Biochemist: Which surface does the binder cover? The target is the zinc-binding loop region of a homing endonuclease domain-containing protein from Dreissena polymorpha.

Target sequence: MEGKHDFWVQLQERLVEQCFKSPDSDCLVWTGCTTNGNRPYYGRIWVKMPSDDKGRSYLAHRVAVMCHLRVALGRNDLVSHLCGHSLCVNACHLTIEPLSTNIDRRTC

Starting minibinder, 67 residues: QRVDFMLPVEIDGRPFVFVLRRIKSKKGLRARLIRYDERTGDAEIREVPAGPSEEANLRLLLDFVNQ

Predicted structure:
Amino acid sequence: MEGKHDFWVQLQERLVEQCFKSPDSDCLVWTGCTTNGNRPYYGRIWVKMPSDDKGRSYLAHRVAVMCHLRVALGRNDLVSHLCGHSLCVNACHLTIEPLSTNIDRRTC
Amino acid sequence: QRVDFMLPVEIDGRPFVFVLRRIKSKKGLRARLIRYDERTGDAEIREVPAGPSEEANLRLLLDFVNQ
Repeated sequence: MEGKHDFWVQLQERLVEQCFKSPDSDCLVWTGCTTNGNRPYYGRIWVKMPSDDKGRSYLAHRVAVMCHLRVALGRNDLVSHLCGHSLCVNACHLTIEPLSTNIDRRTC
Repeated sequence: QRVDFMLPVEIDGRPFVFVLRRIKSKKGLRARLIRYDERTGDAEIREVPAGPSEEANLRLLLDFVNQ
């Protein structure tokens, strides 16, 4: 299932195409569209999932994790940066946390 | 579509990466300029109309570096 016609492989290629590799780290830095408002900025990428009738905008680091795991994430699956670099989309620098866990941390 | 220019630059001993990427928009071809702080991961992002040539866009980036 690792051919170039694979949905996740093609999506990963679209994602990486919009990045540059940091010269000083393993961070893969997003250069496409970002969230608006106050910092930190997160990347956004338009994706039409095969199960959906139409595309929508996703956070780029969520897409990176989905491509790495080859599975769509649910809305209760939050993706966080281990590297602290909000524009990084290197899946090895990202982790998935349940929504209830993140809410607890924020309300303290 | 990779970035059009990428310049690693050290400013006051701190490593930055300056990037220009051309993007299409409803208002025409735009140049997205990014100053990325390698230490913190912080980014300054600016968009301007793209120049008509490679040389013009490199000048946009160099001007951004010198601001």

Structural biologist: It covers a loop-rich patch. Target F20, on a strand, meets binder M6, V17, V19 and Y36. Around it lie the target's helical E17 and Q18, its S22–D24 loop, T31 and G32, and farther out R39, Y41 and H85. All structures and outcomes here are computed, and none is measured. Each variant is compared with the template, the best design so far.

Biochemist: What does E38→P do to the strength of the complex?

Structural biologist: It is predicted to weaken it. Binder E38, in a loop, hydrogen-bonds to target S22 and rests against P23 and D24. Proline keeps the packing and removes the like charge near D24, but cannot make that bond, which may matter more. Binder Q1 also loses its backbone bond to target E17.

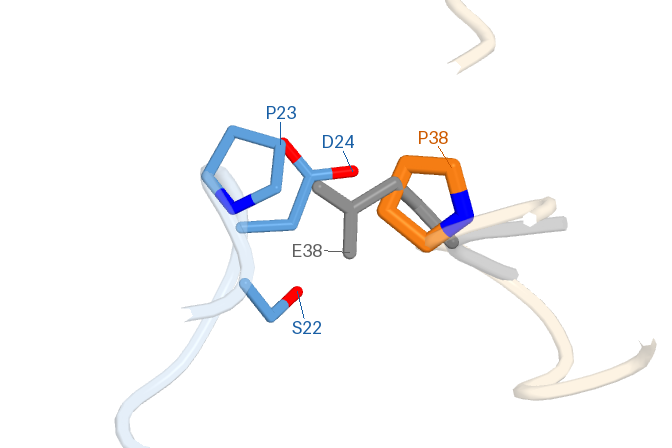
E38→P beside target S22, P23 and D24, with the old side chain gray, the new one orange and target residues blue. In every panel, a dashed line is a polar contact in that particular model; a bond that most other predictions lack is treated as absent in the text.

Biochemist: What do you predict for target engagement with P15→V, I34→Y and D42→N together?

Structural biologist: Probably far weaker engagement, with no reliable bound arrangement. In the template, P15 grazes target D24, I34 in the third strand sits against T31, and D42 pairs with target R39. Tyrosine might crowd T31, and asparagine lacks the charge for a salt bridge, but their effects cannot be separated.

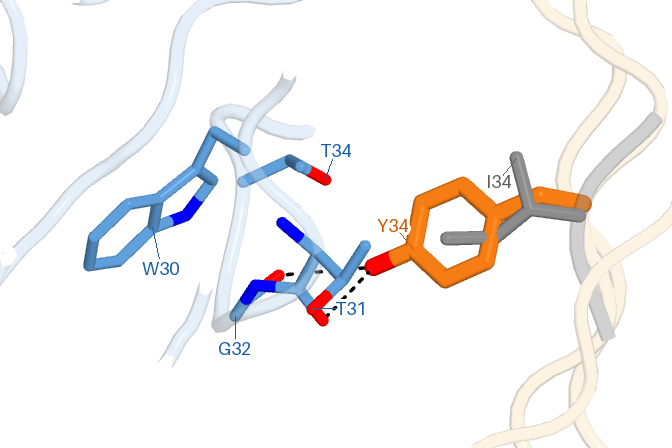
I34→Y with target W30, T31, G32 and T34.

Biochemist: For binding, is R21→K an upgrade or a downgrade?

Structural biologist: A predicted upgrade, and it becomes the template. Arginine, on the binder's second strand, hydrogen-bonds to target Q18 and lies against Q18 and T31. Lysine hydrogen-bonds to both and still leans on T31, although binder Q1 loses its bond to target E17. The smaller charged tip plausibly fits better between these polar side chains.

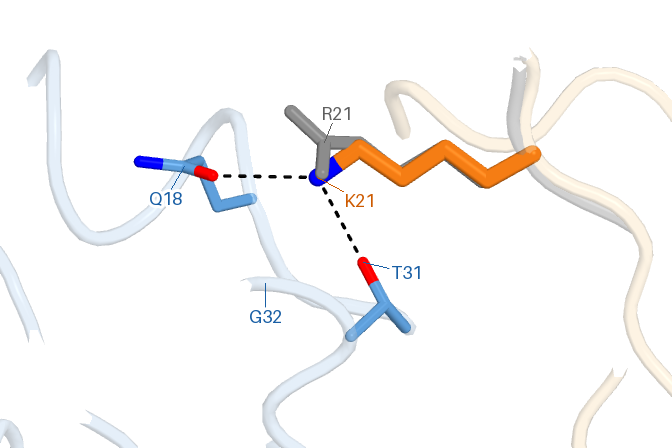
R21→K with target Q18, T31 and G32.

Biochemist: In which direction does binding move with V17→A?

Structural biologist: Upward, in the predictions, so the alanine is carried forward. Like valine, it touches target F20 and P23 from the second strand. Meanwhile binder V3 gains contact with F20, and M6 and P8 with P23. I infer that the smaller side chain lets its neighbours settle closer.

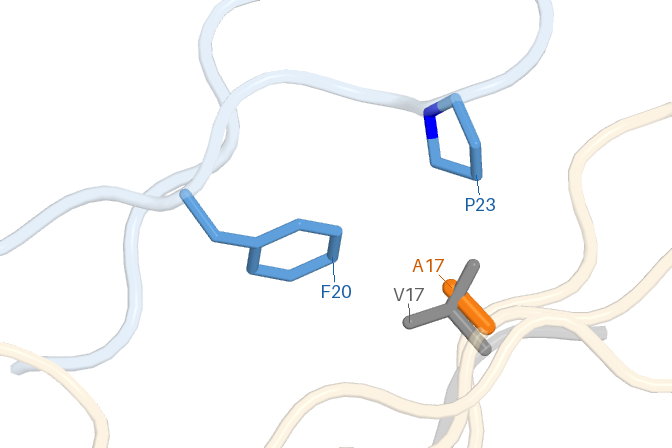
V17→A with target F20 and P23.

Biochemist: Do Q1→Y, P8→M and E38→K improve complementarity?

Structural biologist: No, predicted binding worsens greatly, and the binder shifts. Where Q1 made only glancing contact, tyrosine bonds backbone to backbone with target V16 and packs against a patch including F20. M8 touches target P23, as proline did. K38 gains a salt bridge to D24 but forfeits the S22 bond. Binder K21 picks up contacts, while R2, V3 and P15 lose theirs with target E17, T31 and D24, respectively. Attractive new contacts need not add up to a better interface.

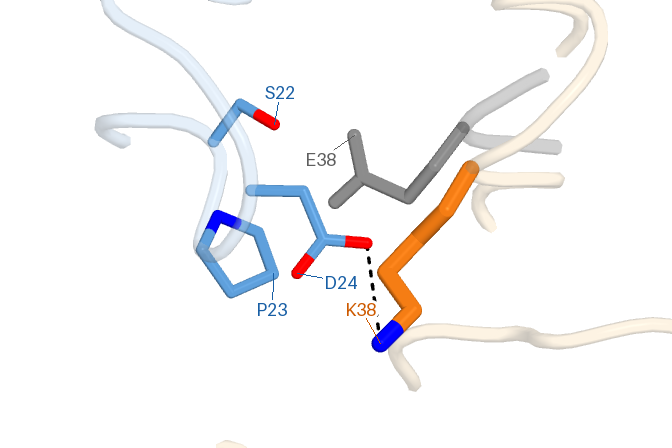
E38→K with target S22, P23 and D24.

Biochemist: Would you expect Q1→K, K21→Y and G41→Q to bind less well than the template?

Structural biologist: Yes, much weaker binding is expected, and no dependable complex emerges. Binder Q1 only skims target E17 and Q18, and G41 skims H85. Replacing K21 with a bulky ring could disrupt its bonds to Q18 and T31, though the other mutations may contribute.

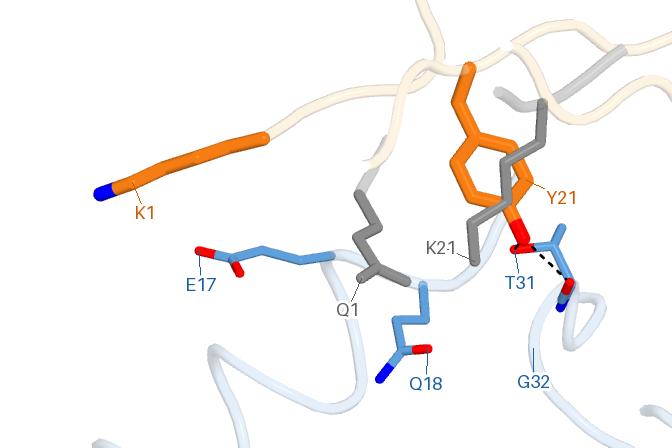
K21→Y and Q1→K with target E17, Q18, T31 and G32.

Biochemist: How do R2→I, K21→I and G41→Y affect the complex's strength?

Structural biologist: They are predicted to weaken it severely, leaving the binder's placement uncertain. The template's R2 bonds to target E17 through backbone atoms, which isoleucine also has. At 21, however, isoleucine has no polar tip for Q18 and T31, and tyrosine at 41 adds bulk near H85. No single culprit is established.

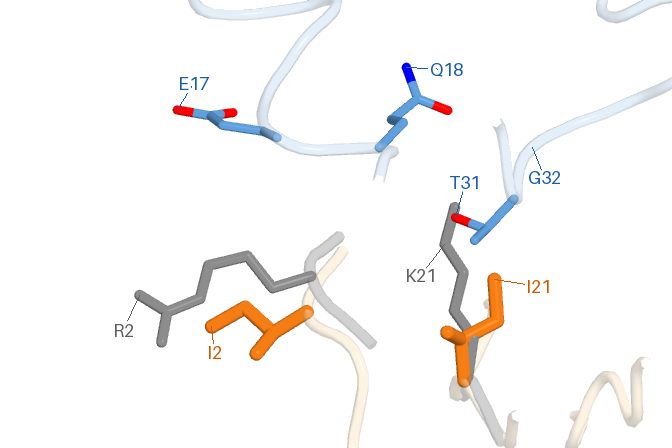
K21→I and R2→I with target E17, Q18, T31 and G32.

Biochemist: What follows for engagement from T40→S?

Structural biologist: Probably no change, so the template stays. Either residue in this binder loop only brushes target G84 and H85, suggesting that threonine's methyl group does little. Binder E38 loses contact with P23 at no evident cost.

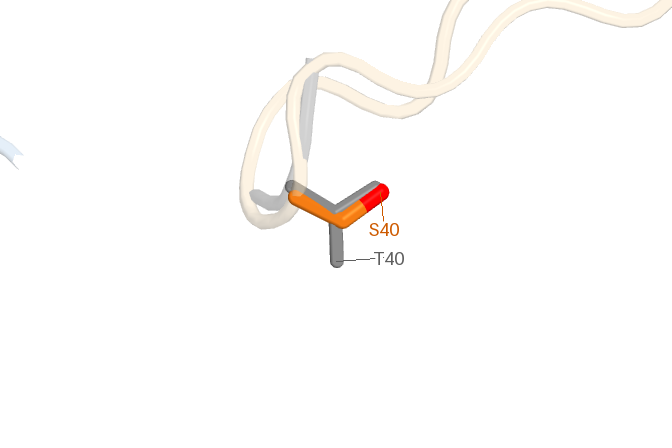
T40→S, with no target residue near enough to be drawn.

Biochemist: Is the variant with V3→L, G41→A and E44→R an upgrade or a downgrade?

Structural biologist: A steep predicted downgrade, with no convincing docked position. Binder V3 nestles against target F20 and T31, where leucine may be too long. G41 and E44, in the fourth strand, have only slight contact with target H85 and R39. Alanine could strain a backbone suited to glycine, and arginine could repel R39, but none of these ideas is tested alone.

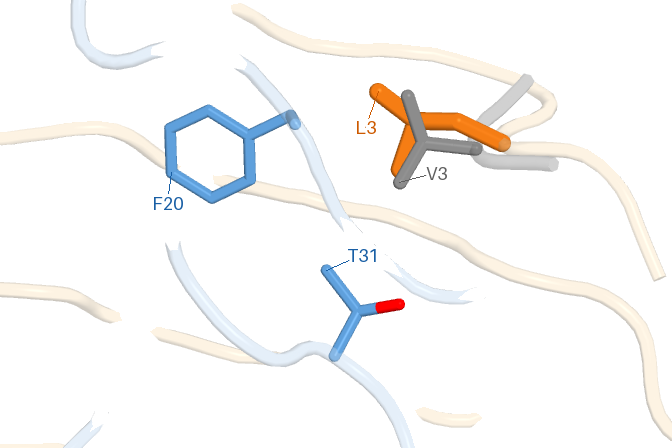
V3→L with target F20 and T31.

Biochemist: Which way does binding go with R2→K, V3→N and R32→S?

Structural biologist: Sharply downward in the modelling, which finds no trustworthy complex. Lysine could in principle keep R2's backbone bond to target E17. But asparagine puts a polar group where V3 meets F20 and T31, and serine is probably too short to replace binder R32's bonds to the backbone of T31 and G32. Either could be costly.

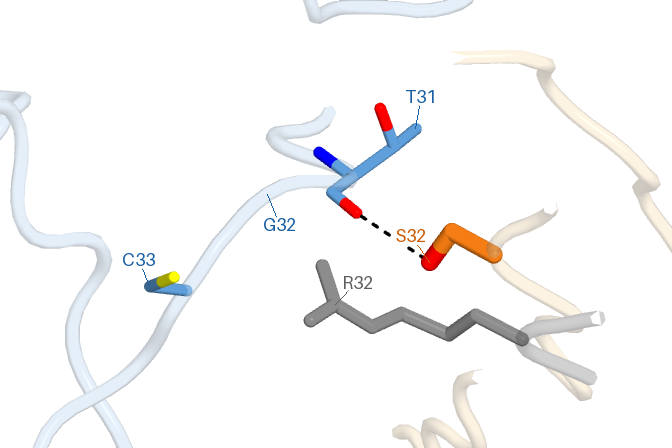
R32→S with target T31, G32 and C33.

Biochemist: Does K21→Q improve the fit to the target?

Structural biologist: No, predicted binding is far worse, and this mutation alone leaves the binder without a well-defined position. Glutamine can form hydrogen bonds, yet apparently cannot replace lysine between target Q18 and T31. Since arginine also supports a modelled complex, I infer that length, positive charge or both matter here.

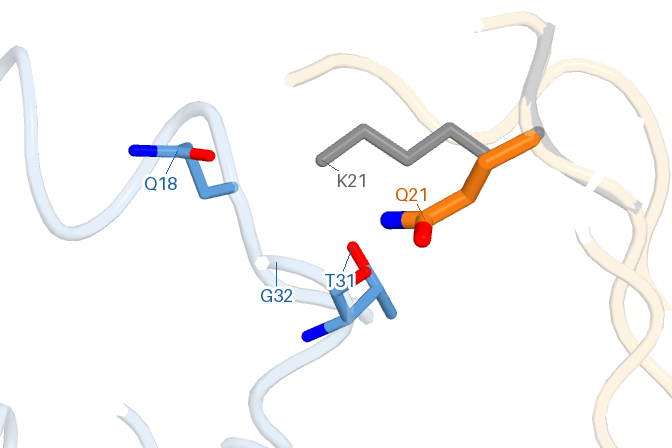
K21→Q, laid onto the earlier design's pose, with target Q18, T31 and G32.

Biochemist: Should we anticipate weaker binding from R2→S, M6→L and R59→Q?

Structural biologist: No, better binding is predicted, and all three enter the template. Like arginine, S2 bonds to the backbone of target E17. In the first strand, L6 keeps methionine's contact with F20 but gives up P23, as does binder E38. Position 59, on the binder's helix, has no persistent target contact with either residue. Leucine may suit the aromatic ring better, but the contacts do not explain the gain.

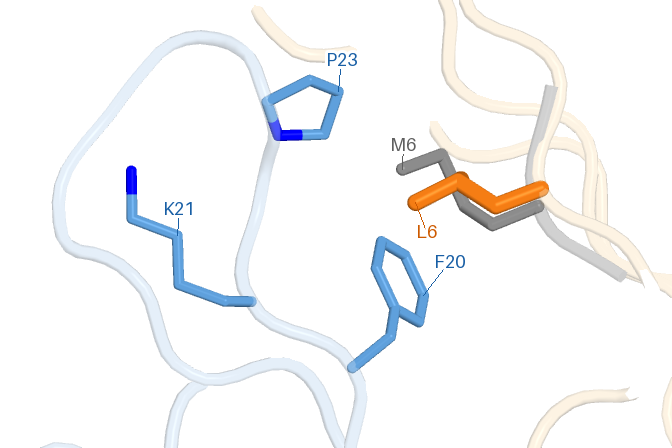
M6→L with target F20, K21 and P23.

Biochemist: What does the reversal S2→R do to the complex's strength?

Structural biologist: Nothing notable is predicted, and S2 stays. Arginine again bonds backbone to backbone with target E17, so either residue serves. That suggests the preceding gain comes from M6→L, R59→Q or both.

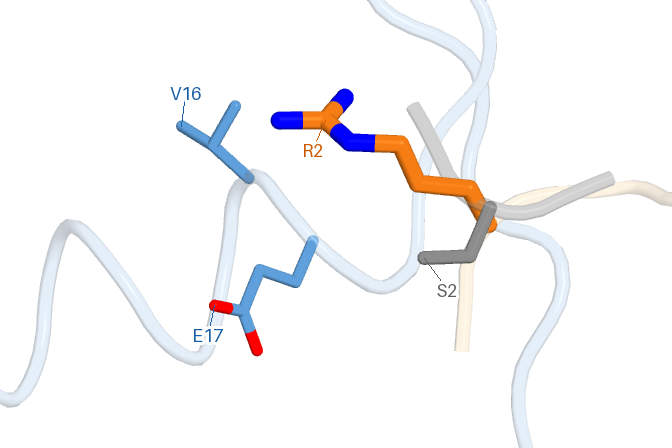
S2→R with target V16 and E17.

Biochemist: What is your prediction for engagement with P8→V?

Structural biologist: Probably weaker engagement. Both residues touch target P23 from the binder's first strand, so the contacts offer no explanation. Proline's ring or its backbone rigidity may help.

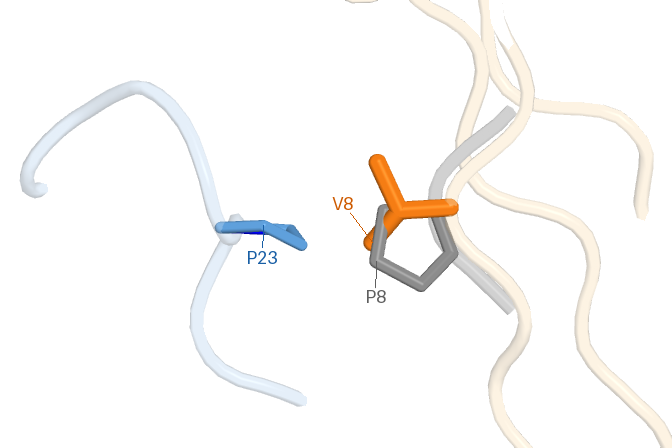
P8→V with target P23.

Biochemist: Is E38→M a step up or down for binding?

Structural biologist: A large predicted step down. Methionine lies against target P23 and D24 but loses glutamate's bond to S22. Binder P8, P15 and K21 also lose their hold on target P23, D24 and Q18, respectively. Proline, lysine and methionine at 38 all lack the S22 bond, suggesting it helps position the binder despite the nearby like charge.

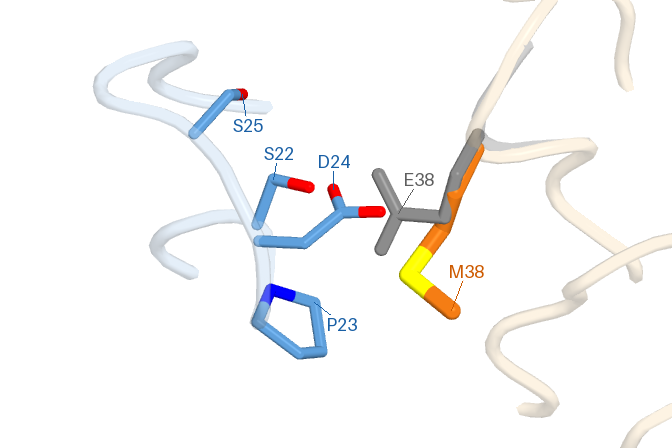
E38→M with target S22, P23, D24 and S25.

Biochemist: On the present template, which way does T40→S move binding?

Structural biologist: Neither way, according to the prediction, and T40 remains. Both side chains again sit at the fringe, scarcely reaching target G84 and H85.

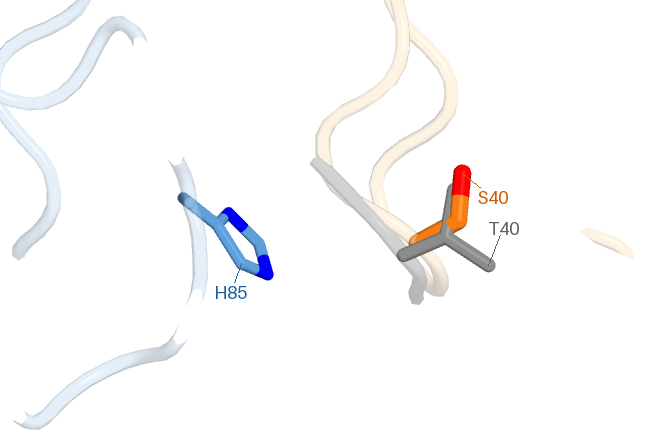
T40→S with target H85.

Biochemist: Do A17→L, R32→M and R39→I in the binder make it more complementary?

Structural biologist: No, modelled binding falls steeply, with no credible bound structure. Leucine adds bulk against target F20 and P23, where alanine already outdoes valine. Methionine cannot donate R32's hydrogen bonds to the backbone of T31 and G32. Binder R39 hardly reaches target H85. The first two mutations are plausible causes, but neither is isolated.

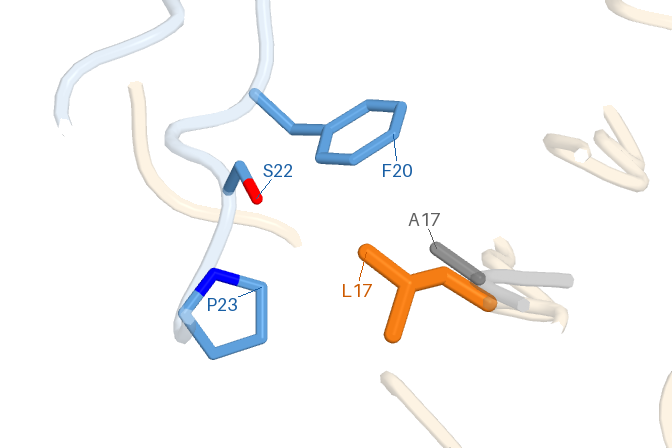
A17→L with target F20, S22 and P23.

Biochemist: Would you expect P15→R to bind less well than the template?

Structural biologist: No, comparable binding is expected, so P15 stays. Arginine on the second strand keeps proline's contact with target D24 and adds a salt bridge. Perhaps the cost of shedding water and ordering a flexible side chain cancels that attraction.

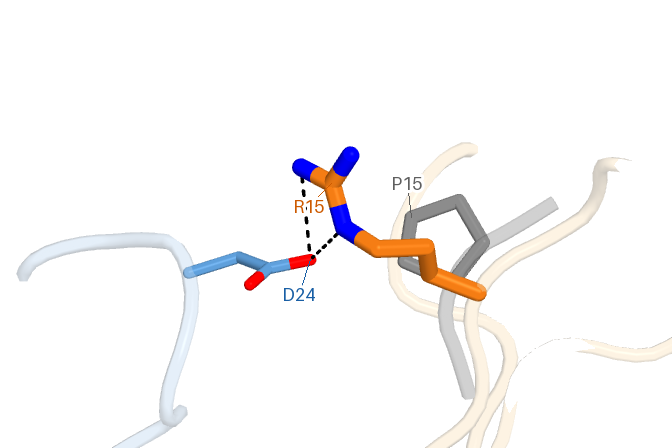
P15→R with target D24.

Biochemist: Which design is best overall?

Structural biologist: The one carrying R2→S, M6→L, V17→A, R21→K and R59→Q. Its modelled interface is confident, and its predicted binding is far better than the starting design's.

Final sequence: QSVDFLLPVEIDGRPFAFVLKRIKSKKGLRARLIRYDERTGDAEIREVPAGPSEEANLQLLLDFVNQ

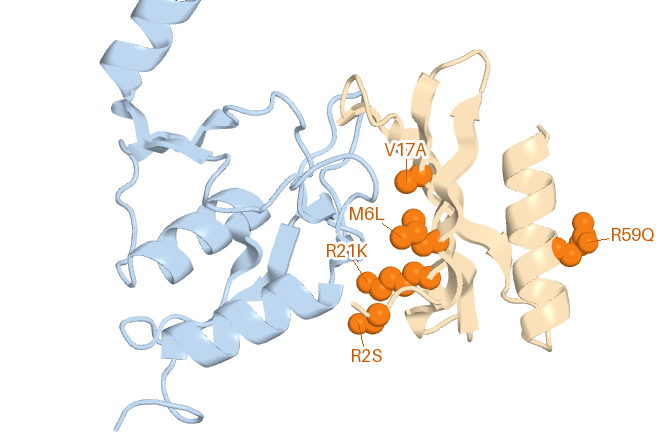
The final complex, with the target pale blue, the binder pale orange and side chains that differ from the start as orange spheres.

Biochemist: So what does this target want from a binder?

Structural biologist: The predictions favor a close nonpolar fit around target F20 and P23, supplied by binder V3, L6, P8, V19, Y36 and a small alanine at 17, with I34 against target T31. Around that core they favor well-placed hydrogen bonds: binder K21 to Q18 and T31, and E38 to S22. The best model also keeps binder R32 bonded to the backbone of T31 and G32, Y36 to H85, S2 to E17 and A43 to target R39, though their individual worth is untested.

Binder positions 2, 15 and 40 tolerate the single swaps tried. The predictions argue against neutral residues at 21, extra bulk at 17, valine at 8, and giving up the S22 bond at 38. A salt bridge to target D24 shows no predicted benefit in these variants.